A proline sits at the start of a short helix in the CHY-type domain-containing protein from Lactobacillales, offering its rigid, nonpolar ring to anything that docks there. This protein is our target, and its partner is a 78-residue minibinder. Every structure and binding effect described here is inferred by computation, and none has been measured.

The target sequence: MPNDEKINGLLVDDESRCQHYHTELDIVALKCFQCQKYYACYQCHDSLEDHKFRAYPCQLKEDKVLICGVCRHEMTIEEYQEAVACPNCHSSFNPACSKHYDIYFAK

The starting binder: QSDELRRDGEELRRLLDGLSPAERAQFPDEALTALRELIENPENEEAFVRAHKAMNAAGLYQRHPRFLRAMRKFPFGK

Here is the predicted structure of the unmutated complex.
């Protein structure tokens, strides 16, 4: 069965693109450690919530922290950071997301 | 912001200029075209997308990992 996890954000399309990031590569959503919900990006989270996006601890290696907006395959932090595309559906990820890893993942 | 993008474009230019003729032959025309467009205008997000797709599809990041590292520095990702 397809995973129907909700992806929260502003003007979010069916594949997790949002008001802030909407190229064909912008298909990953990320889990806030405090909310335990998926958001299209940290700016979407901060616009919708009363707190800043809480980075997910890298030590929780078995937790699913990212979801592919195309096929809804969930990933751990390590699986995501080693990928240039979804391991399930092969849709391309945006390589420039690594610039914001400190926002999403806590060491 | 504009200074960082200029530096990101200059890094790609240095990588591309440093390729031997044999290495350049590994790059499909669409990758070279998109890379030059991005180098000439680092704010061109469409060129960034096309360059990434072409290099990834051609398996170039495994052979030329410095290109992936350079692409990762651009501000276009979440």
């Amino acid at each position: 069965m397809p995973n129907d996890e909700k992806i929260n954000g502003l003007l979010v399309d069916d594949e997790s693109r949002c008001q802030h990031y909407h190229t064909e590569l912008d298909i990953v959503a990320l889990k806030c450690f405090q909310c335990q919900k998926y958001y299209a990006c940290y700016q979407c989270h901060d616009s919708l919530e009363d707190h800043k996006f809480r980075a997910y601890p890298c030590q929780l290696k078995e937790d699913k922290v990212l979801i592919c907006g195309v096929c809804r395959h969930e990933m751990t932090i390590e699986e995501y950071q080693e990928a240039v595309a979804c391991p399930n559906c092969h849709s391309s990820f945006n390589p420039a997301c690594s610039k914001h890893y400190d926002i999403y993942f806590a060491k | 912001q504009s200074d960082e993008l200029r530096r990101d474009g200059e890094e790609l230019r240095r990588l591309l200029d440093g390729l031997s003729p044999a290495e350049r032959a590994q790059f499909p025309d669409e990758a070279l075209t998109a890379l030059r467009e991005l180098i000439e205008n680092p704010e061109n997000e469409e060129a960034f997308v096309r360059a990434h797709k072409a290099m990834n599809a051609a398996g170039l990041y495994q052979r030329h990992p410095r290109f992936l590292r350079a692409m990762r520095k651009f501000p276009f990702g979440k």

That proline is the target's Pro95. In the starting model, the binder's fourth helix lies across it and the target loop from Thr23 to Leu25, while the fifth helix reaches target Val84. The binder's tail ends in Lys78, which settles among target Tyr21, Asp26, Cys41 and Cys97. Each step mutates the incumbent, meaning the best design so far, and is judged against it.

## Step 1: Binder Gly77

Mutating glycine 77 to methionine is likely a setback. In the incumbent, this tail glycine makes a backbone hydrogen bond to target His100, but with methionine the model cannot place the binder reliably. Glycine fits tight spaces and allows unusual backbone angles, and the tail may need either property. The starting design stays.

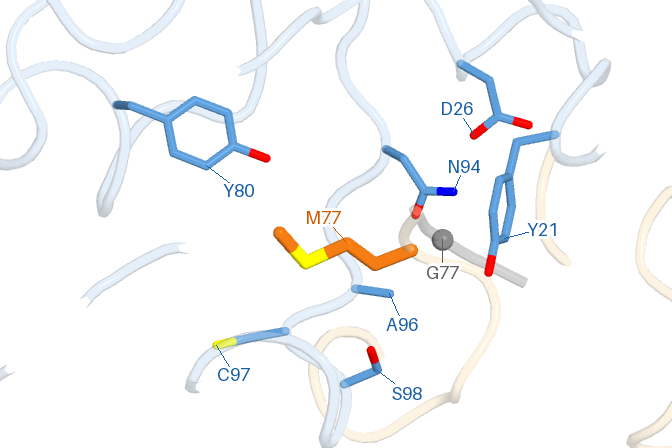
Glycine 77 to methionine, with the old residue in gray, the new in orange, and target residues including Tyr21, Asn94 and Cys97 in blue. Only one of the repeated predictions is pictured each time, with dashes for its possible hydrogen bonds; the text counts only contacts that most of the models share.

## Step 2: Binder Arg72 and Gly77

If the binder changes arginine 72 to glutamate and glycine 77 to glutamine, the complex is predicted to form less readily. Arg72 rests against target Pro95 and Ser98 in the incumbent, and the variant gives no dependable structure to compare. The charge reversal could contribute, though replacing Gly77 is already suspect. Neither mutation is kept.

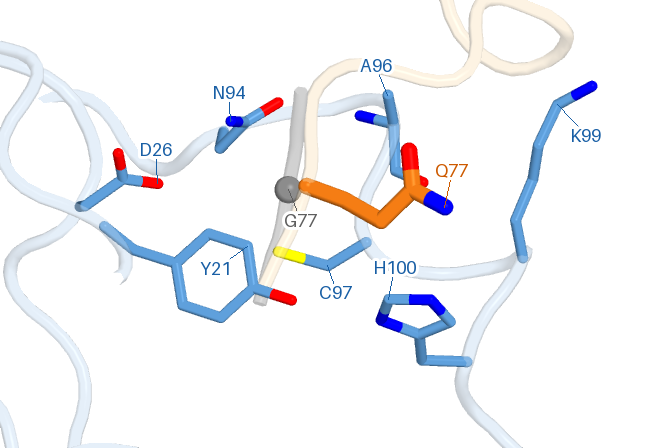
Glycine 77 to glutamine, near target Tyr21, Asn94 and His100.

## Step 3: Binder Lys53 and Arg72

Once lysine 53 to leucine and arginine 72 to lysine are made, the binder is expected to grip the target more tightly than the incumbent does. Position 53, on the fourth helix, gives up its salt bridge and packing with target Glu24 but stays against target Leu25. Binder Val49 also loses touch with Glu24. On the fifth helix, Lys72 keeps target Pro95 and lets go of Ser98.

So the prediction improves even as contacts disappear. Pairing leucine with leucine may be worth more than a salt bridge that competes with water, although the two mutations cannot be separated here. Both enter the new incumbent.

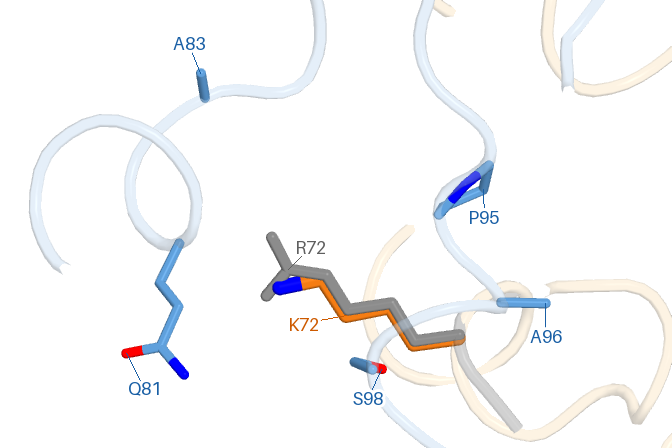
Arginine 72 to lysine, beside target Pro95, Ala96 and Ser98.

## Step 4: Binder Leu53

The leucine 53 to arginine variant is one to drop, with weaker predicted binding. Arginine restores the salt bridge to target Glu24 and abandons Leu25. Binder Val49 and Lys72 regain target Glu24 and Ser98, respectively, without making up the difference. This supports the idea that position 53 does more good as a nonpolar partner for Leu25.

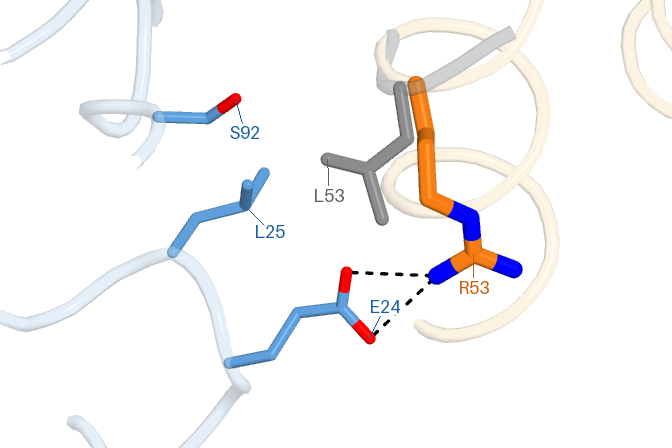
Leucine 53 to arginine, with target Glu24, Leu25 and Ser92.

## Step 5: Binder Val49 and Leu53

Combining valine 49 to aspartate with leucine 53 to arginine is likely a major setback. In the incumbent, Val49 lies against target Thr23 and shares Leu25 with binder Leu53. The variant has no convincing docked arrangement and is discarded. Arginine alone does less harm, so aspartate appears to add to the damage, perhaps by pushing a charge against a nonpolar patch flanked by target Glu24 and Asp26.

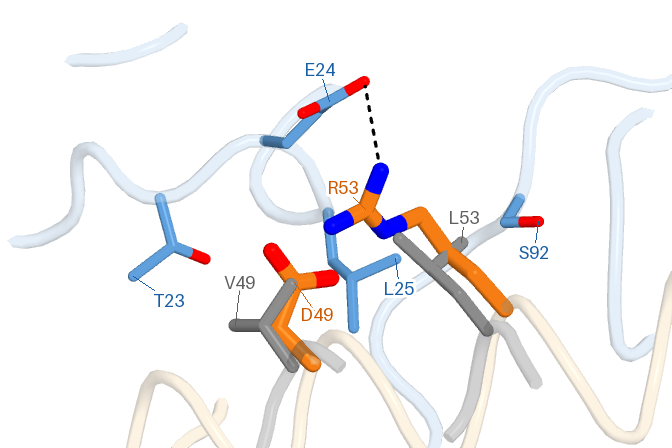
Valine 49 to aspartate and leucine 53 to arginine, facing target Thr23, Glu24 and Leu25.

## Step 6: Binder Pro75

With proline 75 changed to tryptophan, the complex is expected to form far less readily. This tail proline only grazes target Lys99, yet its replacement leaves the binding mode uncertain. So light a contact does not explain the loss. Proline may shape the tail, or tryptophan may simply be too large. Pro75 stays.

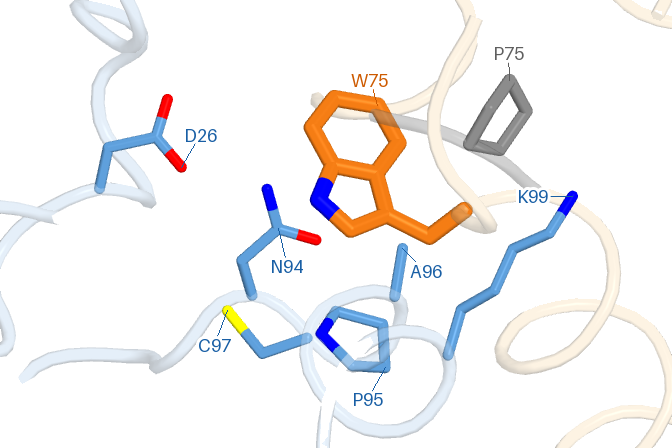
Proline 75 to tryptophan, overlaid on the incumbent's bound position near target Asn94, Ala96 and Lys99.

## Step 7: Binder Leu68

After mutating leucine 68 to glutamate, the modelled grip is looser than the incumbent's. Leucine on the fifth helix sits against target Val84, whereas glutamate hardly reaches it, and binder Phe48 loses a contact with target Ala96. A carboxylate is presumably a poor companion for valine's methyl groups. The leucine is retained.

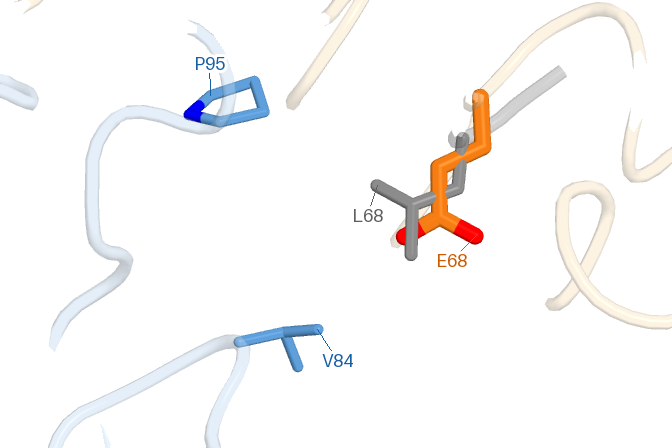
Leucine 68 to glutamate, with target Val84 and Pro95.

## Step 8: Binder Phe76 and Lys78

The variant carrying phenylalanine 76 to leucine and lysine 78 to histidine is a discard, predicted to bind far worse. In the incumbent, the Phe76 backbone hydrogen-bonds to target Asn94. Lys78 donates hydrogen bonds to the target backbone at Ser16, Asp26, Val28 and Ala40, while its own backbone bonds to target His100 and Tyr104.

The variant yields no trustworthy complex. Histidine lacks the reach and the ammonium tip of lysine, which makes it a plausible cause, but the leucine may share the blame.

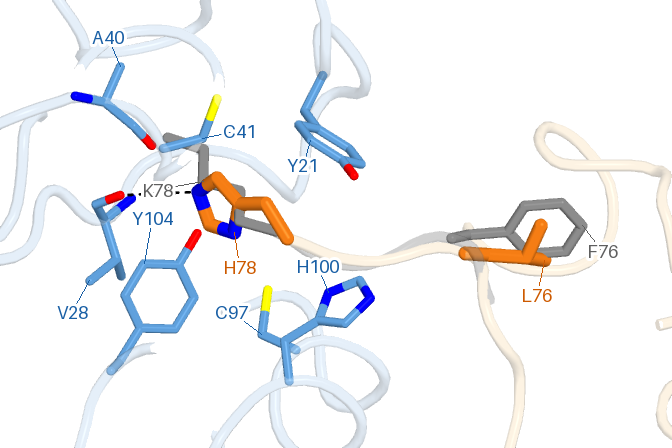
Lysine 78 to histidine and phenylalanine 76 to leucine, with target Tyr21, Val28, Ala40 and His100.

## Step 9: Binder Lys78

Changing lysine 78 to tryptophan is likely a loss. The indole ring finds plenty to touch, including target Tyr21, Val28, Leu30, Tyr80, Cys97 and Tyr104, and the backbone bond to His100 survives. Gone, however, are the hydrogen bonds from lysine's tip to the target backbone. Aromatic packing apparently cannot replace an ammonium group held among carbonyl oxygens, and Lys78 stays.

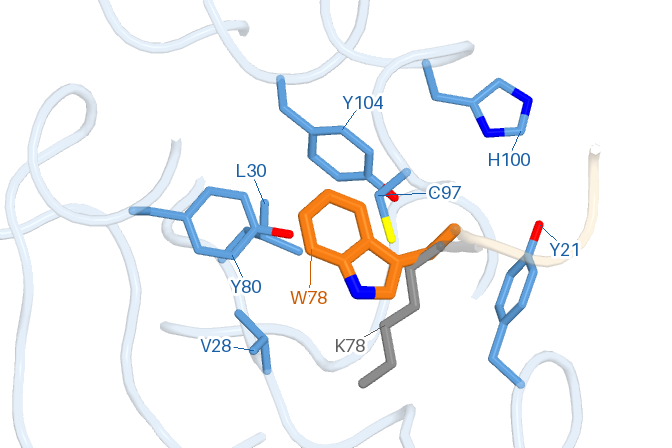
Lysine 78 to tryptophan, among target Tyr21, Val28, Leu30, Tyr80 and Tyr104.

## Step 10: Binder Glu45 and Lys73

If the binder takes on glutamate 45 to leucine and lysine 73 to glutamate, the complex is predicted to form more readily. Glu45, on the fourth helix, touches target Thr23 but holds its negative charge close to target Asp26. Leucine keeps the contact without that charge. Position 73 makes a backbone hydrogen bond to target Lys99 both before and after. Meanwhile, binder Phe48 trades target Ala96 for Leu25, and binder Leu53 picks up target Glu24.

Either mutation could be easing repulsion, one near an aspartate and the other near a lysine. They go forward together.

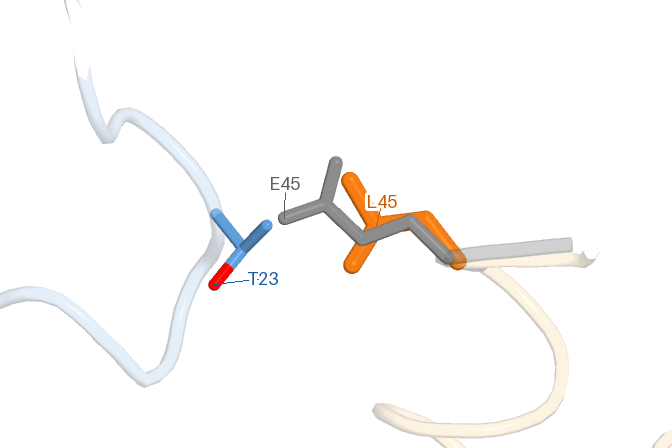
Glutamate 45 to leucine, next to target Thr23.

## Step 11: Binder Glu4 and Glu73

Once glutamate 4 to glycine and glutamate 73 to glutamine are in place, the computed grip is about as tight as the incumbent's. The first helix loses its salt bridge from Glu4 to target Lys99, while Gln73 preserves the backbone bond to that lysine. Binder Lys72 also loses a backbone bond to target Ser98. The salt bridge seems to contribute little, but with nothing gained, the incumbent stands.

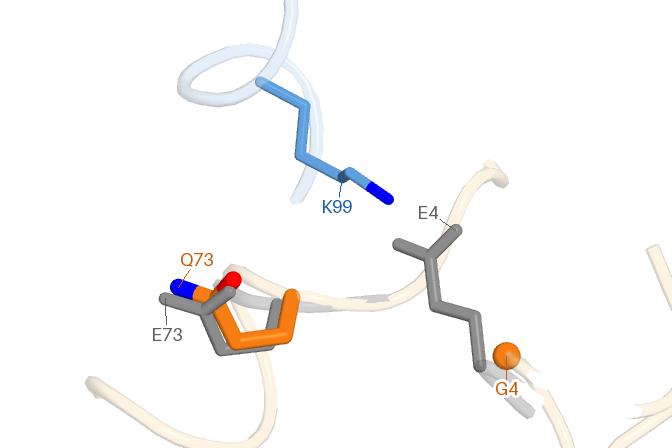
Glutamate 73 to glutamine and glutamate 4 to glycine, with target Lys99.

## Step 12: Binder Val49 and Phe74

The valine 49 to histidine and phenylalanine 74 to isoleucine variant is one to reject, with much weaker binding expected. Val49 normally nestles against target Thr23 and Leu25, while Phe74 in the tail just brushes target Ala96 and Lys99. No clear binding arrangement emerges after the change. A larger, polar residue may fit poorly at 49, or Phe74 may help support the tail.

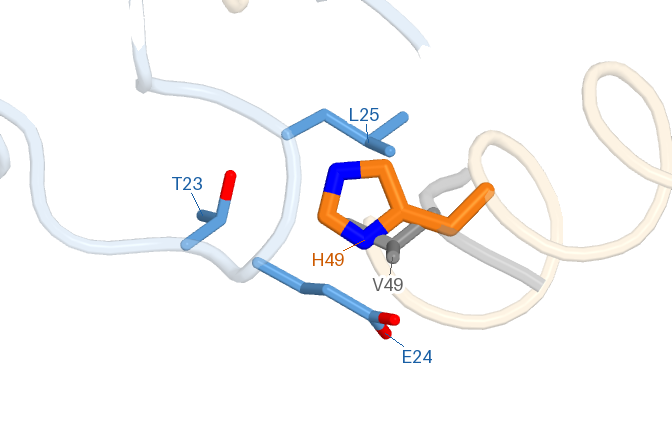
Valine 49 to histidine, opposite target Thr23, Glu24 and Leu25.

## Step 13: Binder His52

Mutating histidine 52 to threonine is likely an improvement. From the fourth helix, both side chains contact target Leu25 and Pro95, but threonine gives up a hydrogen bond to the backbone of target Phe93. Elsewhere, binder Tyr61 now meets target Val84, binder Met71 meets Pro95, and binder Lys72 exchanges its backbone bond to target Ser98 for packing.

A smaller residue may let the surrounding surfaces settle closer together, repaying the lost hydrogen bond. Thr52 joins the incumbent.

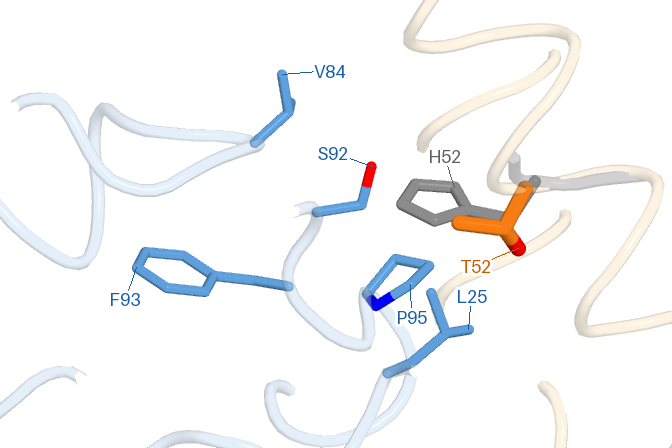
Histidine 52 to threonine, with target Leu25, Phe93 and Pro95.

## Step 14: Binder Thr52 and Lys78

With threonine 52 to leucine and lysine 78 to phenylalanine, the complex is expected to form much less readily. Leu52 still touches target Leu25 and Pro95, but the packing just gained by binder Tyr61, Met71 and Lys72 disappears. Phe78 lies against target Tyr21, Val28, Leu30 and their neighbors without supplying lysine's side-chain hydrogen bonds. Both changes echo earlier lessons, about bulk at 52 and aromatic rings at 78, though their shares are unknown. Neither is kept.

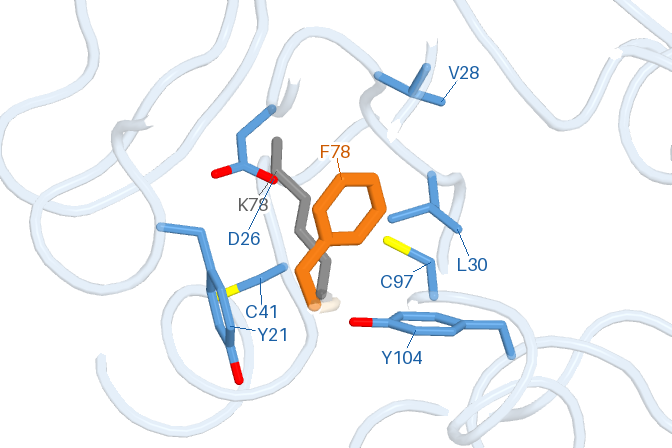
Lysine 78 to phenylalanine, among target Tyr21, Val28, Leu30 and Cys97.

## Step 15: Binder Leu68

After changing leucine 68 to phenylalanine, the binder is predicted to hold the target more loosely than the incumbent does. The ring keeps target Val84 and adds Pro95, and binder Lys72 gains a salt bridge with target Glu82. These contacts do not account for the decline. Leucine, which stays, may simply have the more suitable shape.

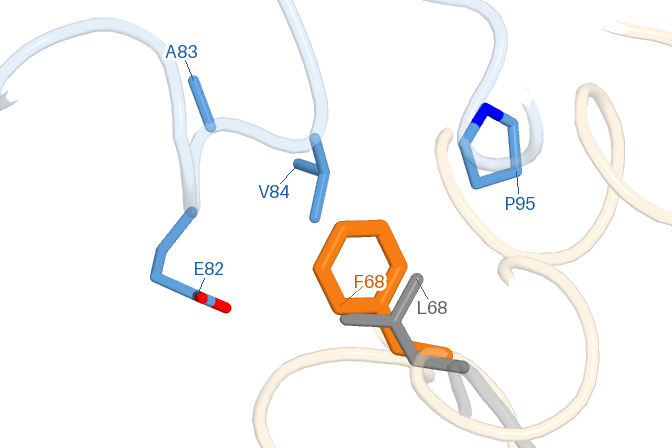
Leucine 68 to phenylalanine, near target Glu82, Val84 and Pro95.

## Step 16: Binder Val49 and Gly77

The valine 49 to methionine and glycine 77 to histidine variant is set aside, as its computed binding is far worse. The incumbent's Val49 covers target Thr23 and Leu25, and its Gly77 backbone now bonds to target Tyr21 as well as His100. The variant cannot be docked with any certainty. The same happens whenever either position is replaced, although only Gly77 has been changed alone.

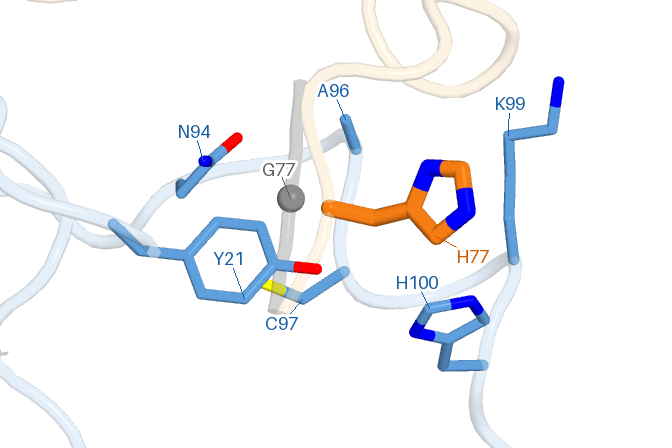
Glycine 77 to histidine, beside target Tyr21, Asn94 and His100.

## Step 17: Binder Phe76

On its own, phenylalanine 76 to leucine is likely a setback. The backbone bond to target Asn94 remains, but binder Gly77 loses its bond to target Tyr21, and binder Glu73 swaps its backbone bond to target Lys99 for a salt bridge. New contacts with target Ala96 and Ser98 do not compensate. The phenyl ring may help position the tail for its neighbors, and it is retained.

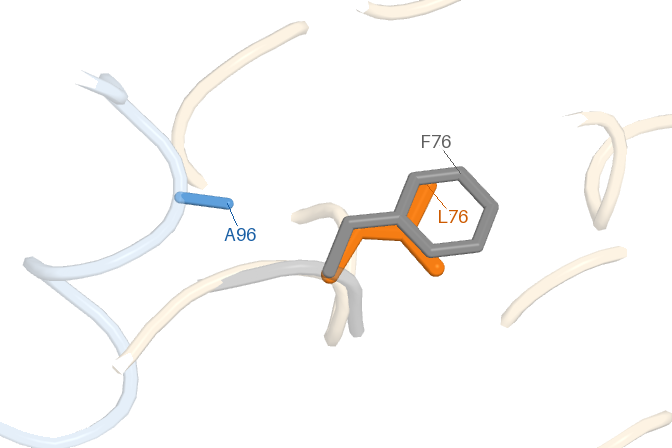
Phenylalanine 76 to leucine, with target Ala96.

## Step 18: Binder Asn56 and Tyr61

If the binder undergoes asparagine 56 to threonine and tyrosine 61 to phenylalanine, the complex is predicted to form about as readily. Asn56, on the fourth helix, touches target Val84 and hydrogen-bonds to Ser92, whereas threonine only leans on Ser92. In the following loop, Phe61 meets Val84 just as tyrosine does. Neither that hydrogen bond nor the tyrosine hydroxyl looks essential, and the incumbent is unchanged.

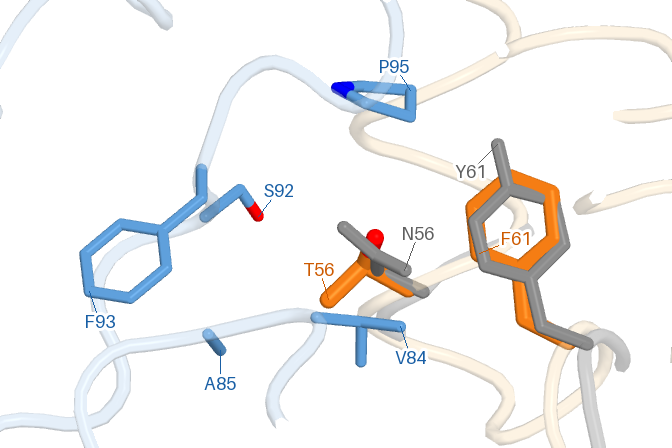
Asparagine 56 to threonine and tyrosine 61 to phenylalanine, near target Val84 and Ser92.

## Step 19: Binder Leu45 and Lys72

Once leucine 45 to valine and lysine 72 to alanine are made, the expected grip roughly matches the incumbent's. Val45 only skims target Thr23, and Ala72 keeps target Pro95 while losing Ser98. Binder Met71 slips off Pro95, and binder Gly77 loses its bond to target Tyr21. Both positions seem to tolerate shorter side chains, but the mutations bring no advantage and are left behind.

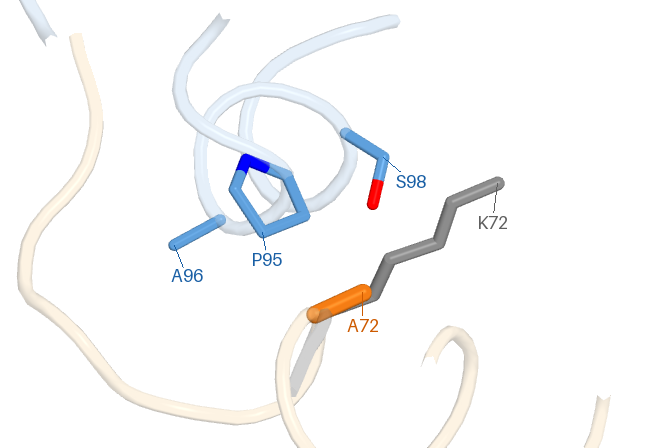
Lysine 72 to alanine, beside target Pro95, Ala96 and Ser98.

## What this target wants

The best design is the one from step 13, carrying Leu45, Thr52, Leu53, Lys72 and Glu73. It is predicted to bind far better than the starting design, and its interface is modelled with confidence.

Its sequence: QSDELRRDGEELRRLLDGLSPAERAQFPDEALTALRELIENPENLEAFVRATLAMNAAGLYQRHPRFLRAMKEFPFGK

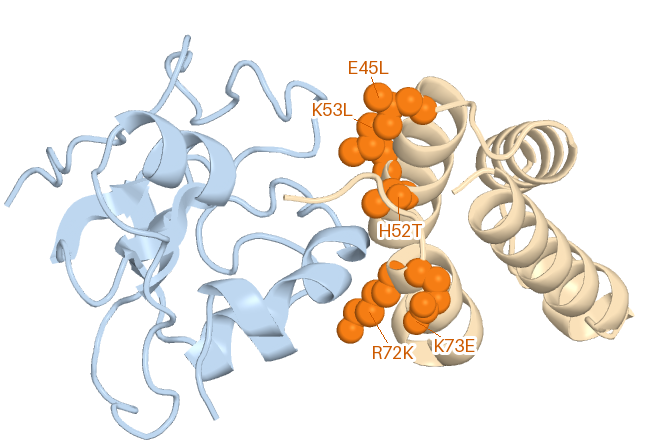
The whole final complex, with the target in pale blue, the binder in pale orange, and side chains that differ from the start as orange spheres.

The predictions favor a binder tail that ends in lysine at 78, hydrogen-bonded to the target backbone at Ser16, Asp26, Val28 and Ala40. Aromatic substitutes fare worse even when they pack extensively. Leading into that lysine, the preference is for proline at 75, phenylalanine at 76 and glycine at 77, probably because they set the tail's path past target Asn94 and His100.

Along the binder's helices, the predictions favor modest, uncharged side chains: valine at 49 and leucine at 53 against target Leu25, threonine at 52 between Leu25 and Pro95, and leucine at 68 against target Val84. Binder Phe48 also spans Leu25 and Pro95, though it is never varied. Positions 4, 45, 56, 61, 72 and 73 look more forgiving, judging from paired mutations, with a possible benefit from keeping like charges away from target Asp26 and Lys99.

The models argue against charge at binder positions 49, 53 and 68, a bulky ring at 52 or 68, and any of the side chains tried at 77. Outside the tail, they generally favor a snug nonpolar fit over an extra salt bridge or hydrogen bond.